# Recognizing the charged helices of a Phytophthora protein

A helical surface rich in charged residues poses a problem of balance: a partner must cover its nonpolar patches without stranding the neighboring charges away from water. The No apical meristem-associated C-terminal domain-containing protein from Phytophthora presents such a surface, approached here with a 93-residue helical minibinder.

Target sequence, possibly one domain of the protein: MGGRDPRAKAKSPASESSVTTTYAASKRNQAKQRMDSIDKELKKAEAFHASTGSDMKELLLIFREDAHRRAEAKEKRRRDERDERRAEEKREREEREKVRRDEAALVEARRQQDQEDAK

Starting binder: SARETRIKEILIDIVEHKRIQELKNEAIPLVAEANRPGVGGKTKRDLKRRAFIKHKAIYNTILDMLEDVDPSIALVAIDRANLIIFSQIFSQA

Backbone model:
């Protein structure tokens, strides 16, 4: 047992887990600090926007409206592409069905010819 | 929530983006100069217009970064990023 057993297991999965946990805790703390910083910046920016003149607010509104137009166009394009894909898949299925029908007709024609030849 | 966490991660990526920081760092001194005592109205407007051009370039960079992001998330992130960066540029800092 001794004091080595926790540390020896820490040199295997527990050691890797202990080092990983310390590294993960440090990264989680850094991520939290960055998240808190961005929250602070957003609150500061919202306060600035509330206190700024109407011409500055209008400039930000122009960007917001432009972003919405671009998102709507992108969504329409994605819908059109999805619909085109579905149409192509349907066309491919119909072509495979037609091939099967043609093959069945060929088999049937061959069966009828074999029946005639046996006569 | 997972949605708000994702938006904040995107905001962090935008704020830390090298090209966005470069453009921001070019715009801030233009606004600082515009706000110096004694700067005339015409010069002041020209300096602020130049800073706005840099902000517009930042906006276009953000659009490129978020091209493949779901619009419902991207629009919120764009709006918040624009608020943050606009404030950083145009509020004397």
């Amino acid at each position: 047992m001794g004091g080595r057993d926790p540390r020896a297991k820490a040199k295997s999965p527990a050691s890797e887990s202990s080092v990983t946990t310390t590294y993960a805790a440090s990264k989680r703390n850094q991520a939290k600090q960055r998240m808190d910083s961005i929250d602070k910046e957003l609150k500061k920016a919202e306060a600035f926007h509330a206190s700024t003149g109407s011409d500055m607010k209008e400039l930000l509104l122009i960007f917001r409206e432009d972003a919405h137009r671009r998102a709507e166009a992108k969504e329409k394009r994605r819908r059109d592409e999805r619909d085109e894909r579905r149409a192509e898949e349907k066309r491919e299925r119909e072509e495979r069905e037609k091939v099967r029908r043609d093959e069945a007709a060929l088999v049937e024609a061959r069966r009828q010819q074999d029946q005639e030849d046996a006569k | 929530s997972a949605r708000e966490t994702r938006i904040k991660e995107i905001l962090i990526d935008i704020v830390e983006h090298k090209r966005i920081q470069e453009l921001k760092n070019e715009a801030i001194p233009l606004v600082a100069e515009a706000n110096r005592p004694g700067v005339g109205g015409k010069t002041k407007r020209d300096l602020k217009r130049r800073a706005f051009i840099k902000h517009k370039a930042i906006y276009n960079t953000i659009l490129d970064m978020l091209e493949d992001v779901d619009p419902s998330i991207a629009l919120v992130a764009i709006d918040r990023a624009n608020l943050i960066i606009f404030s950083q540029i145009f509020s004397q800092a």

All structures and effects described here come from computation, not experiment. Each variant is compared with the parent sequence, the best design up to that point, and mutations always refer to the binder.

## D79L

Asp79, on binder helix 4, forms a salt bridge with the target's Arg64. With leucine there, the variant is expected to be a far weaker binder. No reliable pose emerges, plausibly because leucine cannot compensate the arginine's charge.

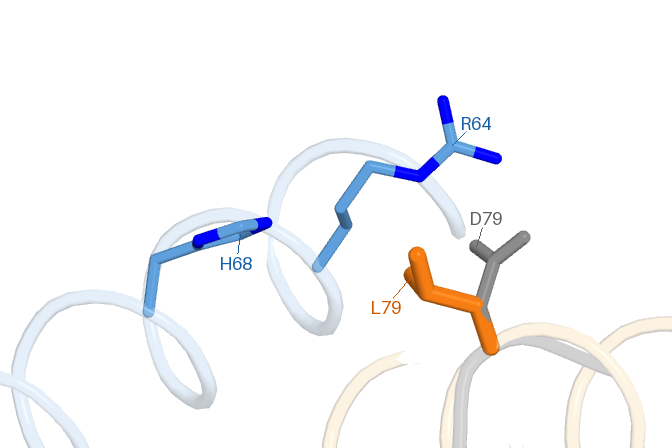
D79L overlaid on the parent pose near Arg64 and His68, with the old side chain in gray, the new one in orange and target residues in blue. Dashes in these pictures mark polar contacts in a single prediction; only those that persist from model to model count as bonds in the text.

## L11D

Leu11, on helix 1, packs against the target's Ile38. The aspartate variant outperforms in silico and becomes the parent sequence. Asp11 still touches Ile38, while the binder's Lys8 loses its packing on Ile38 and Asp39, and its Ile84 slips off Ile38. These contacts do not explain the gain.

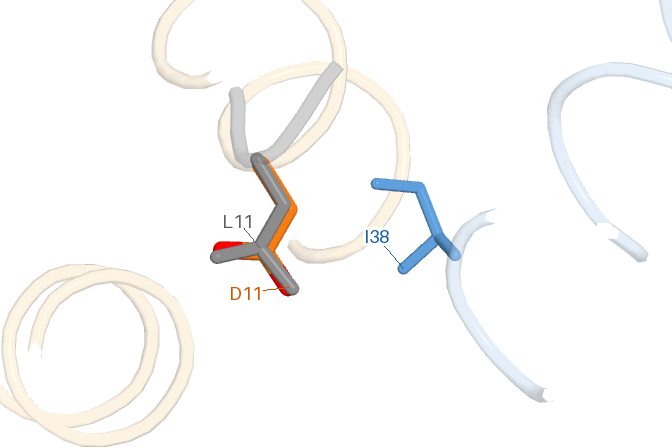
L11D beside the target's Ile38.

## D79E

This mutation lengthens the acid paired with the target's Arg64 by one methylene. The variant underperforms badly in silico and has no dependable pose. Since the charge is preserved, side-chain reach or geometry probably matters too.

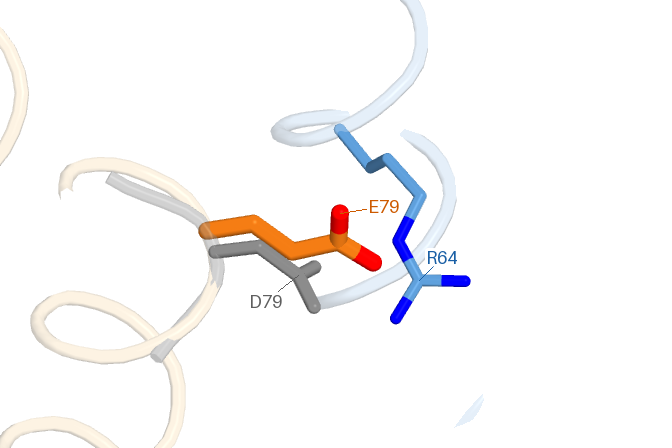
D79E overlaid on the parent pose, with the target's Arg64.

## S87A

Ser87, on helix 4, lies against the target's Ala45 and Phe48. Replacing it with alanine gives what is expected to be a weaker binder. Ala87 keeps both contacts, and the binder's Val69 backbone gains a hydrogen bond to the target's Lys74. However, Leu83 on the binder loses touch with Ala45 and Glu46, suggesting that helix 4 sits less snugly.

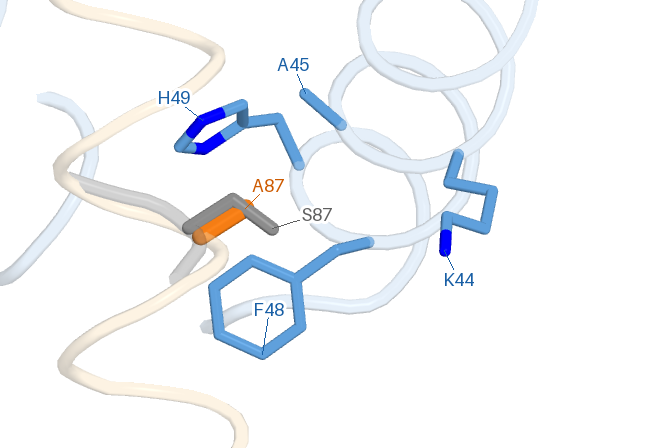
S87A among the target's Lys44, Ala45, Phe48 and His49.

## D79R

Arginine replaces the aspartate that pairs with the target's Arg64. A much weaker binder is expected, and the model cannot place it with confidence. Turning an ion pair into facing positive charges is a likely cause.

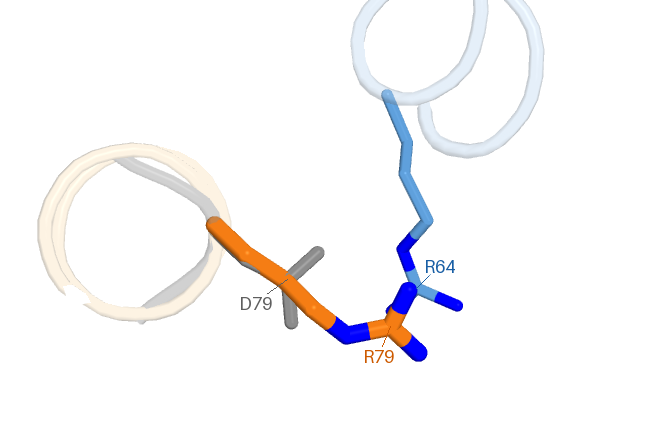
D79R overlaid on the parent pose, opposite the target's Arg64.

## R80L+S87Y

On helix 4, Arg80 packs against the target's Leu42, and Ser87 against Ala45 and Phe48. In silico, this variant underperforms by a wide margin. Both positions keep their partners, and Tyr87 also reaches the target's Lys44. Binder residues Lys8 and Ile84 regain packing, but Asp11 leaves Ile38, and the hydrogen bonds from Tyr59 to the target's Asp66 and from Gln88 to its Glu41 disappear. The bulky ring may shift the helix, though neither mutation is tested alone.

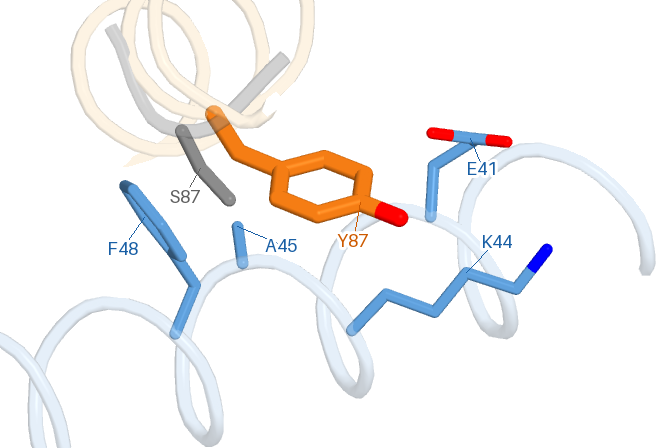
S87Y with the target's Glu41, Lys44, Ala45 and Phe48.

## L66R+R80L

Leu66, on helix 3, has no lasting contact with the target, whereas Arg80 rests on its Leu42. The double mutant is expected to be a far weaker binder, with no trustworthy pose. Both variants containing R80L fare poorly, which casts suspicion on it without isolating it.

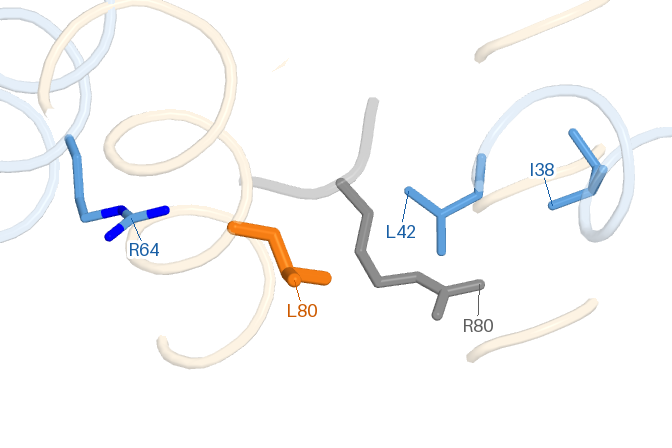
R80L overlaid on the parent pose near the target's Ile38, Leu42 and Arg64.

## D79Y

Tyrosine takes the place of the acid bridging to the target's Arg64. The variant greatly underperforms in silico, and its placement is uncertain. An aromatic ring can stack with arginine, but here it apparently cannot stand in for a compact carboxylate.

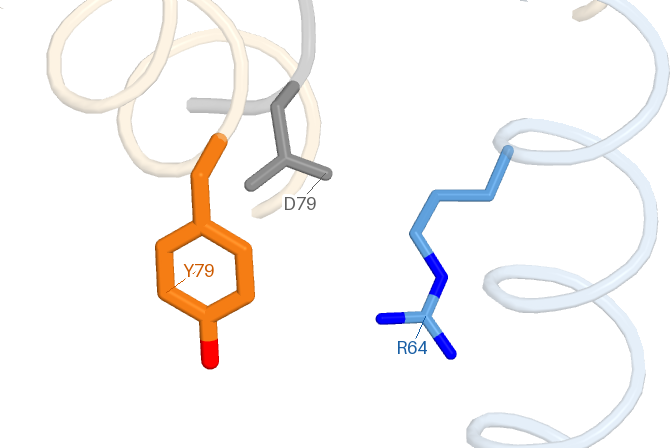
D79Y next to the target's Arg64.

## L66Y+E67Y

Leu66 makes no steady target contact, while Glu67, in the following loop, hydrogen-bonds through its backbone to the target's Lys74. With tyrosine at both positions, a much weaker binder is expected. No convincing pose is found. Tyrosine has the same backbone groups, so the harm may be indirect, through loop shape or lost negative charge.

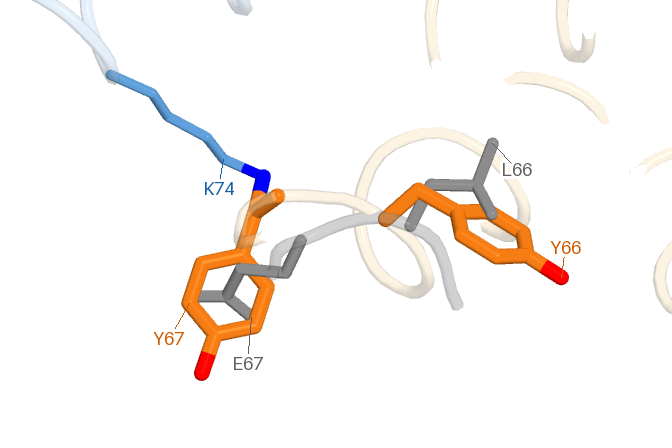
L66Y+E67Y near the target's Lys74.

## F52W+Q88I

Phe52, on helix 3, packs against the target's Leu59 and Phe63, and Gln88, on helix 4, hydrogen-bonds to its Glu41. The variant underperforms severely in silico. Trp52 retains both partners, but Ile88 cannot form the hydrogen bond and only grazes Glu41. That loss is a plausible cause, although the larger ring could also contribute.

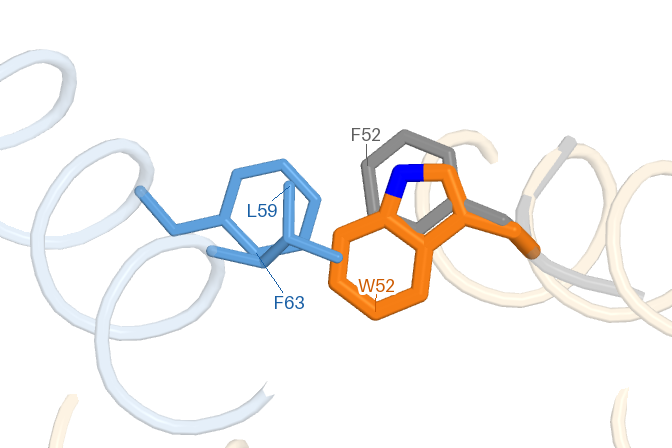
F52W against the target's Leu59 and Phe63.

## I84T

Ile84, on helix 4, packs against the target's Glu41 and Leu42. Threonine is expected to make a far weaker binder, and leaves the pose unresolved. It keeps the branched shape but is shorter and polar, so nonpolar coverage of Leu42 probably matters.

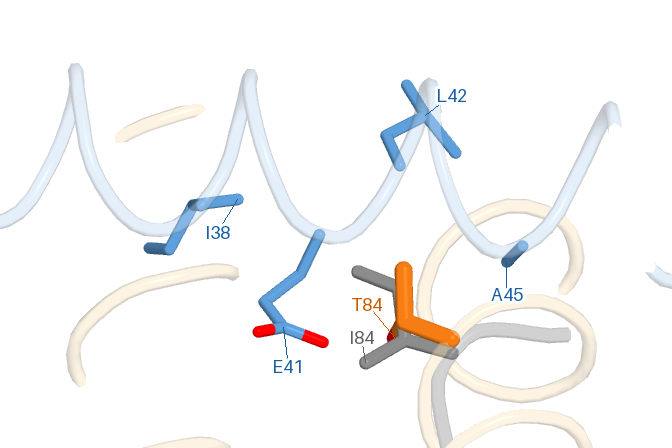
I84T among the target's Ile38, Glu41, Leu42 and Ala45.

## D79G

Glycine removes the side chain that pairs with the target's Arg64. This variant heavily underperforms in silico and yields no credible pose. With no added bulk to blame, the missing salt bridge is a likely reason, perhaps compounded by glycine's tendency to loosen helices.

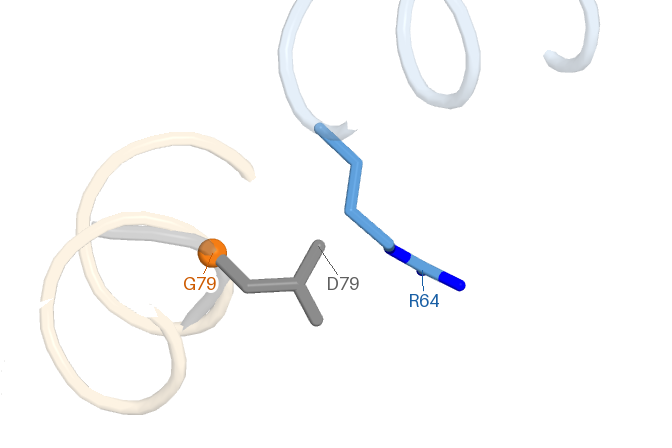
D79G facing the target's Arg64.

## E16R+L83Y

Glu16, on helix 1, forms a salt bridge with the target's Arg34, and Leu83, on helix 4, packs against its Ala45, Glu46 and His49. The variant is expected to be a much weaker binder. It lacks a reliable pose, and either charge repulsion at position 16 or crowding at 83 could be responsible.

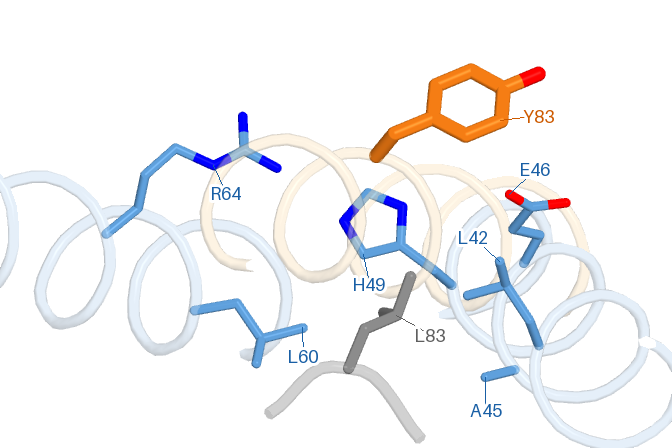
L83Y overlaid on the parent pose near the target's Leu42, Ala45, Glu46 and His49.

## L63A+D79E

Leu63, on helix 3, packs against the target's Arg70, while Asp79 pairs with its Arg64. Together these mutations underperform markedly in silico. Ala63 still touches Arg70, and Glu79 does bridge to Arg64. The binder's Asn60 gains a hydrogen bond to Arg70 and its Glu67 a salt bridge to Arg77, but its Tyr59 loses a hydrogen bond to the target's Phe63 backbone. Glutamate can thus reach the arginine, though perhaps only in a less favorable arrangement.

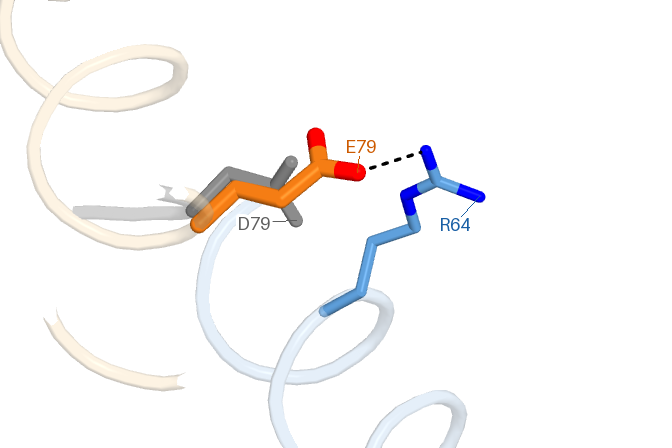
D79E with the target's Arg64.

## F52Y+R80E

Phe52 rests on the target's Leu59 and Phe63, and Arg80 on its Leu42. A far weaker binder is expected from this pair, and no pose is dependable. The added hydroxyl may suit the nonpolar patch poorly, or Glu80 may be repelled by nearby target acids; the effects cannot be separated.

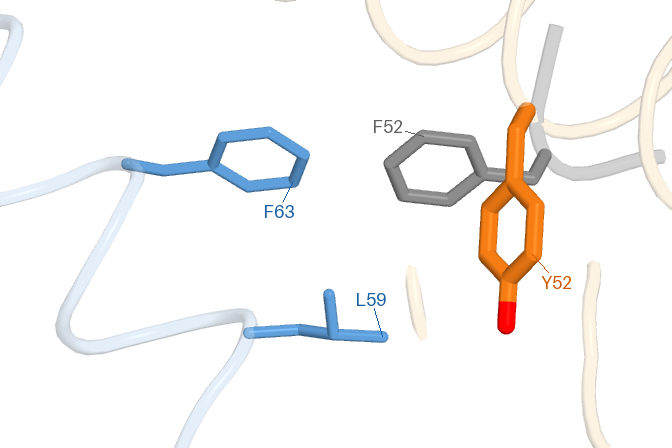
F52Y beside the target's Leu59 and Phe63.

## T61I+N82L

Thr61, on helix 3, has no persistent target contact, and Asn82, on helix 4, only brushes the target's Leu60 and Phe63. The variant greatly outperforms in silico and becomes the parent sequence, retaining L11D.

Neither new side chain adds appreciable contact. Elsewhere, the binder's Lys48 gains a salt bridge to the target's Asp55, and its Lys8 packs on Ile38 and Asp39 again, while Phe86 and Ser87 lose contact with the target's Phe48. Replacing polar residues with nonpolar ones may firm up the binder's own helical packing, but neither mutation can be credited alone.

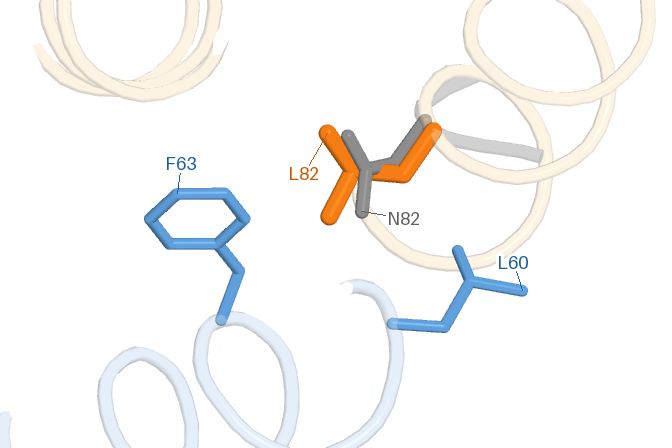
N82L near the target's Leu60 and Phe63.

## Y59F

Tyr59, on helix 3, packs against the target's Phe63, Asp66 and Ala67, hydrogen-bonding to Asp66 and to the backbone of the other two. Phenylalanine performs about equally in silico, so the parent sequence stays. The ring keeps its packing without the hydrogen bonds, while the binder's Lys56 gains a salt bridge to Asp66 but approaches the like-charged Arg70. The ring appears to matter more than the hydroxyl, though the new ion pair may compensate.

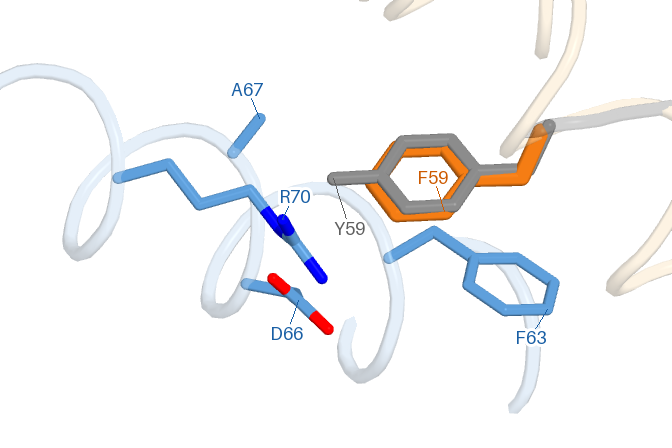
Y59F among the target's Phe63, Asp66, Ala67 and Arg70.

## I78V

Ile78, on helix 4, packs against the target's Ala67. The valine variant is expected to bind about as well and is not carried forward. Val78 scarcely reaches Ala67, suggesting that this contact contributes little.

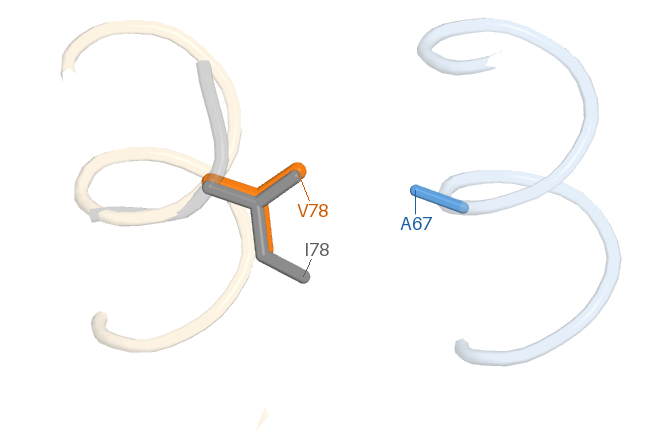
I78V beside the target's Ala67.

## What the target asks of a binder

The best design carries L11D+T61I+N82L. It has a confidently modelled interface and is expected to be a much stronger binder than the starting design.

Final sequence: SARETRIKEIDIDIVEHKRIQELKNEAIPLVAEANRPGVGGKTKRDLKRRAFIKHKAIYNIILDMLEDVDPSIALVAIDRALLIIFSQIFSQA

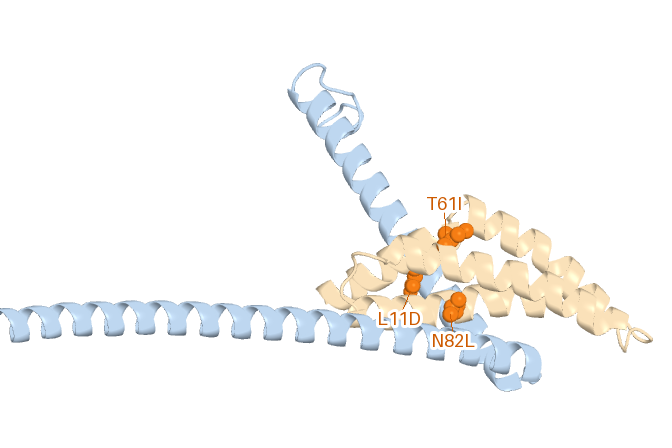
The final complex, with the target in pale blue, the binder in pale orange and the side chains that differ from the start as orange spheres.

The predictions favor nonpolar packing along the target's helices, supported by well-placed ion pairs. The clearest preference is for aspartate at binder position 79, opposite the target's Arg64, where even glutamate fares poorly. Helix 4 also favors isoleucine over threonine at 84, against Leu42, and serine over alanine at 87, against Ala45. The aromatic rings of binder residues 52, 59, 86 and 90 cover the target's surface around Phe48, Met56, Leu59 and Phe63, although 86 and 90 are untested. Position 59 tolerates phenylalanine, and 78 tolerates valine.

Away from the main contacts, the predictions favor aspartate at 11 and the nonpolar pair Ile61 and Leu82. They argue against replacing Asp79 or putting a small polar residue at 84. On the less certain evidence of double mutants, they also discourage replacing Arg80, enlarging residues 52, 83 or 87, altering Leu66 and Glu67, and breaking the links from Glu16 and Gln88 to the target's Arg34 and Glu41.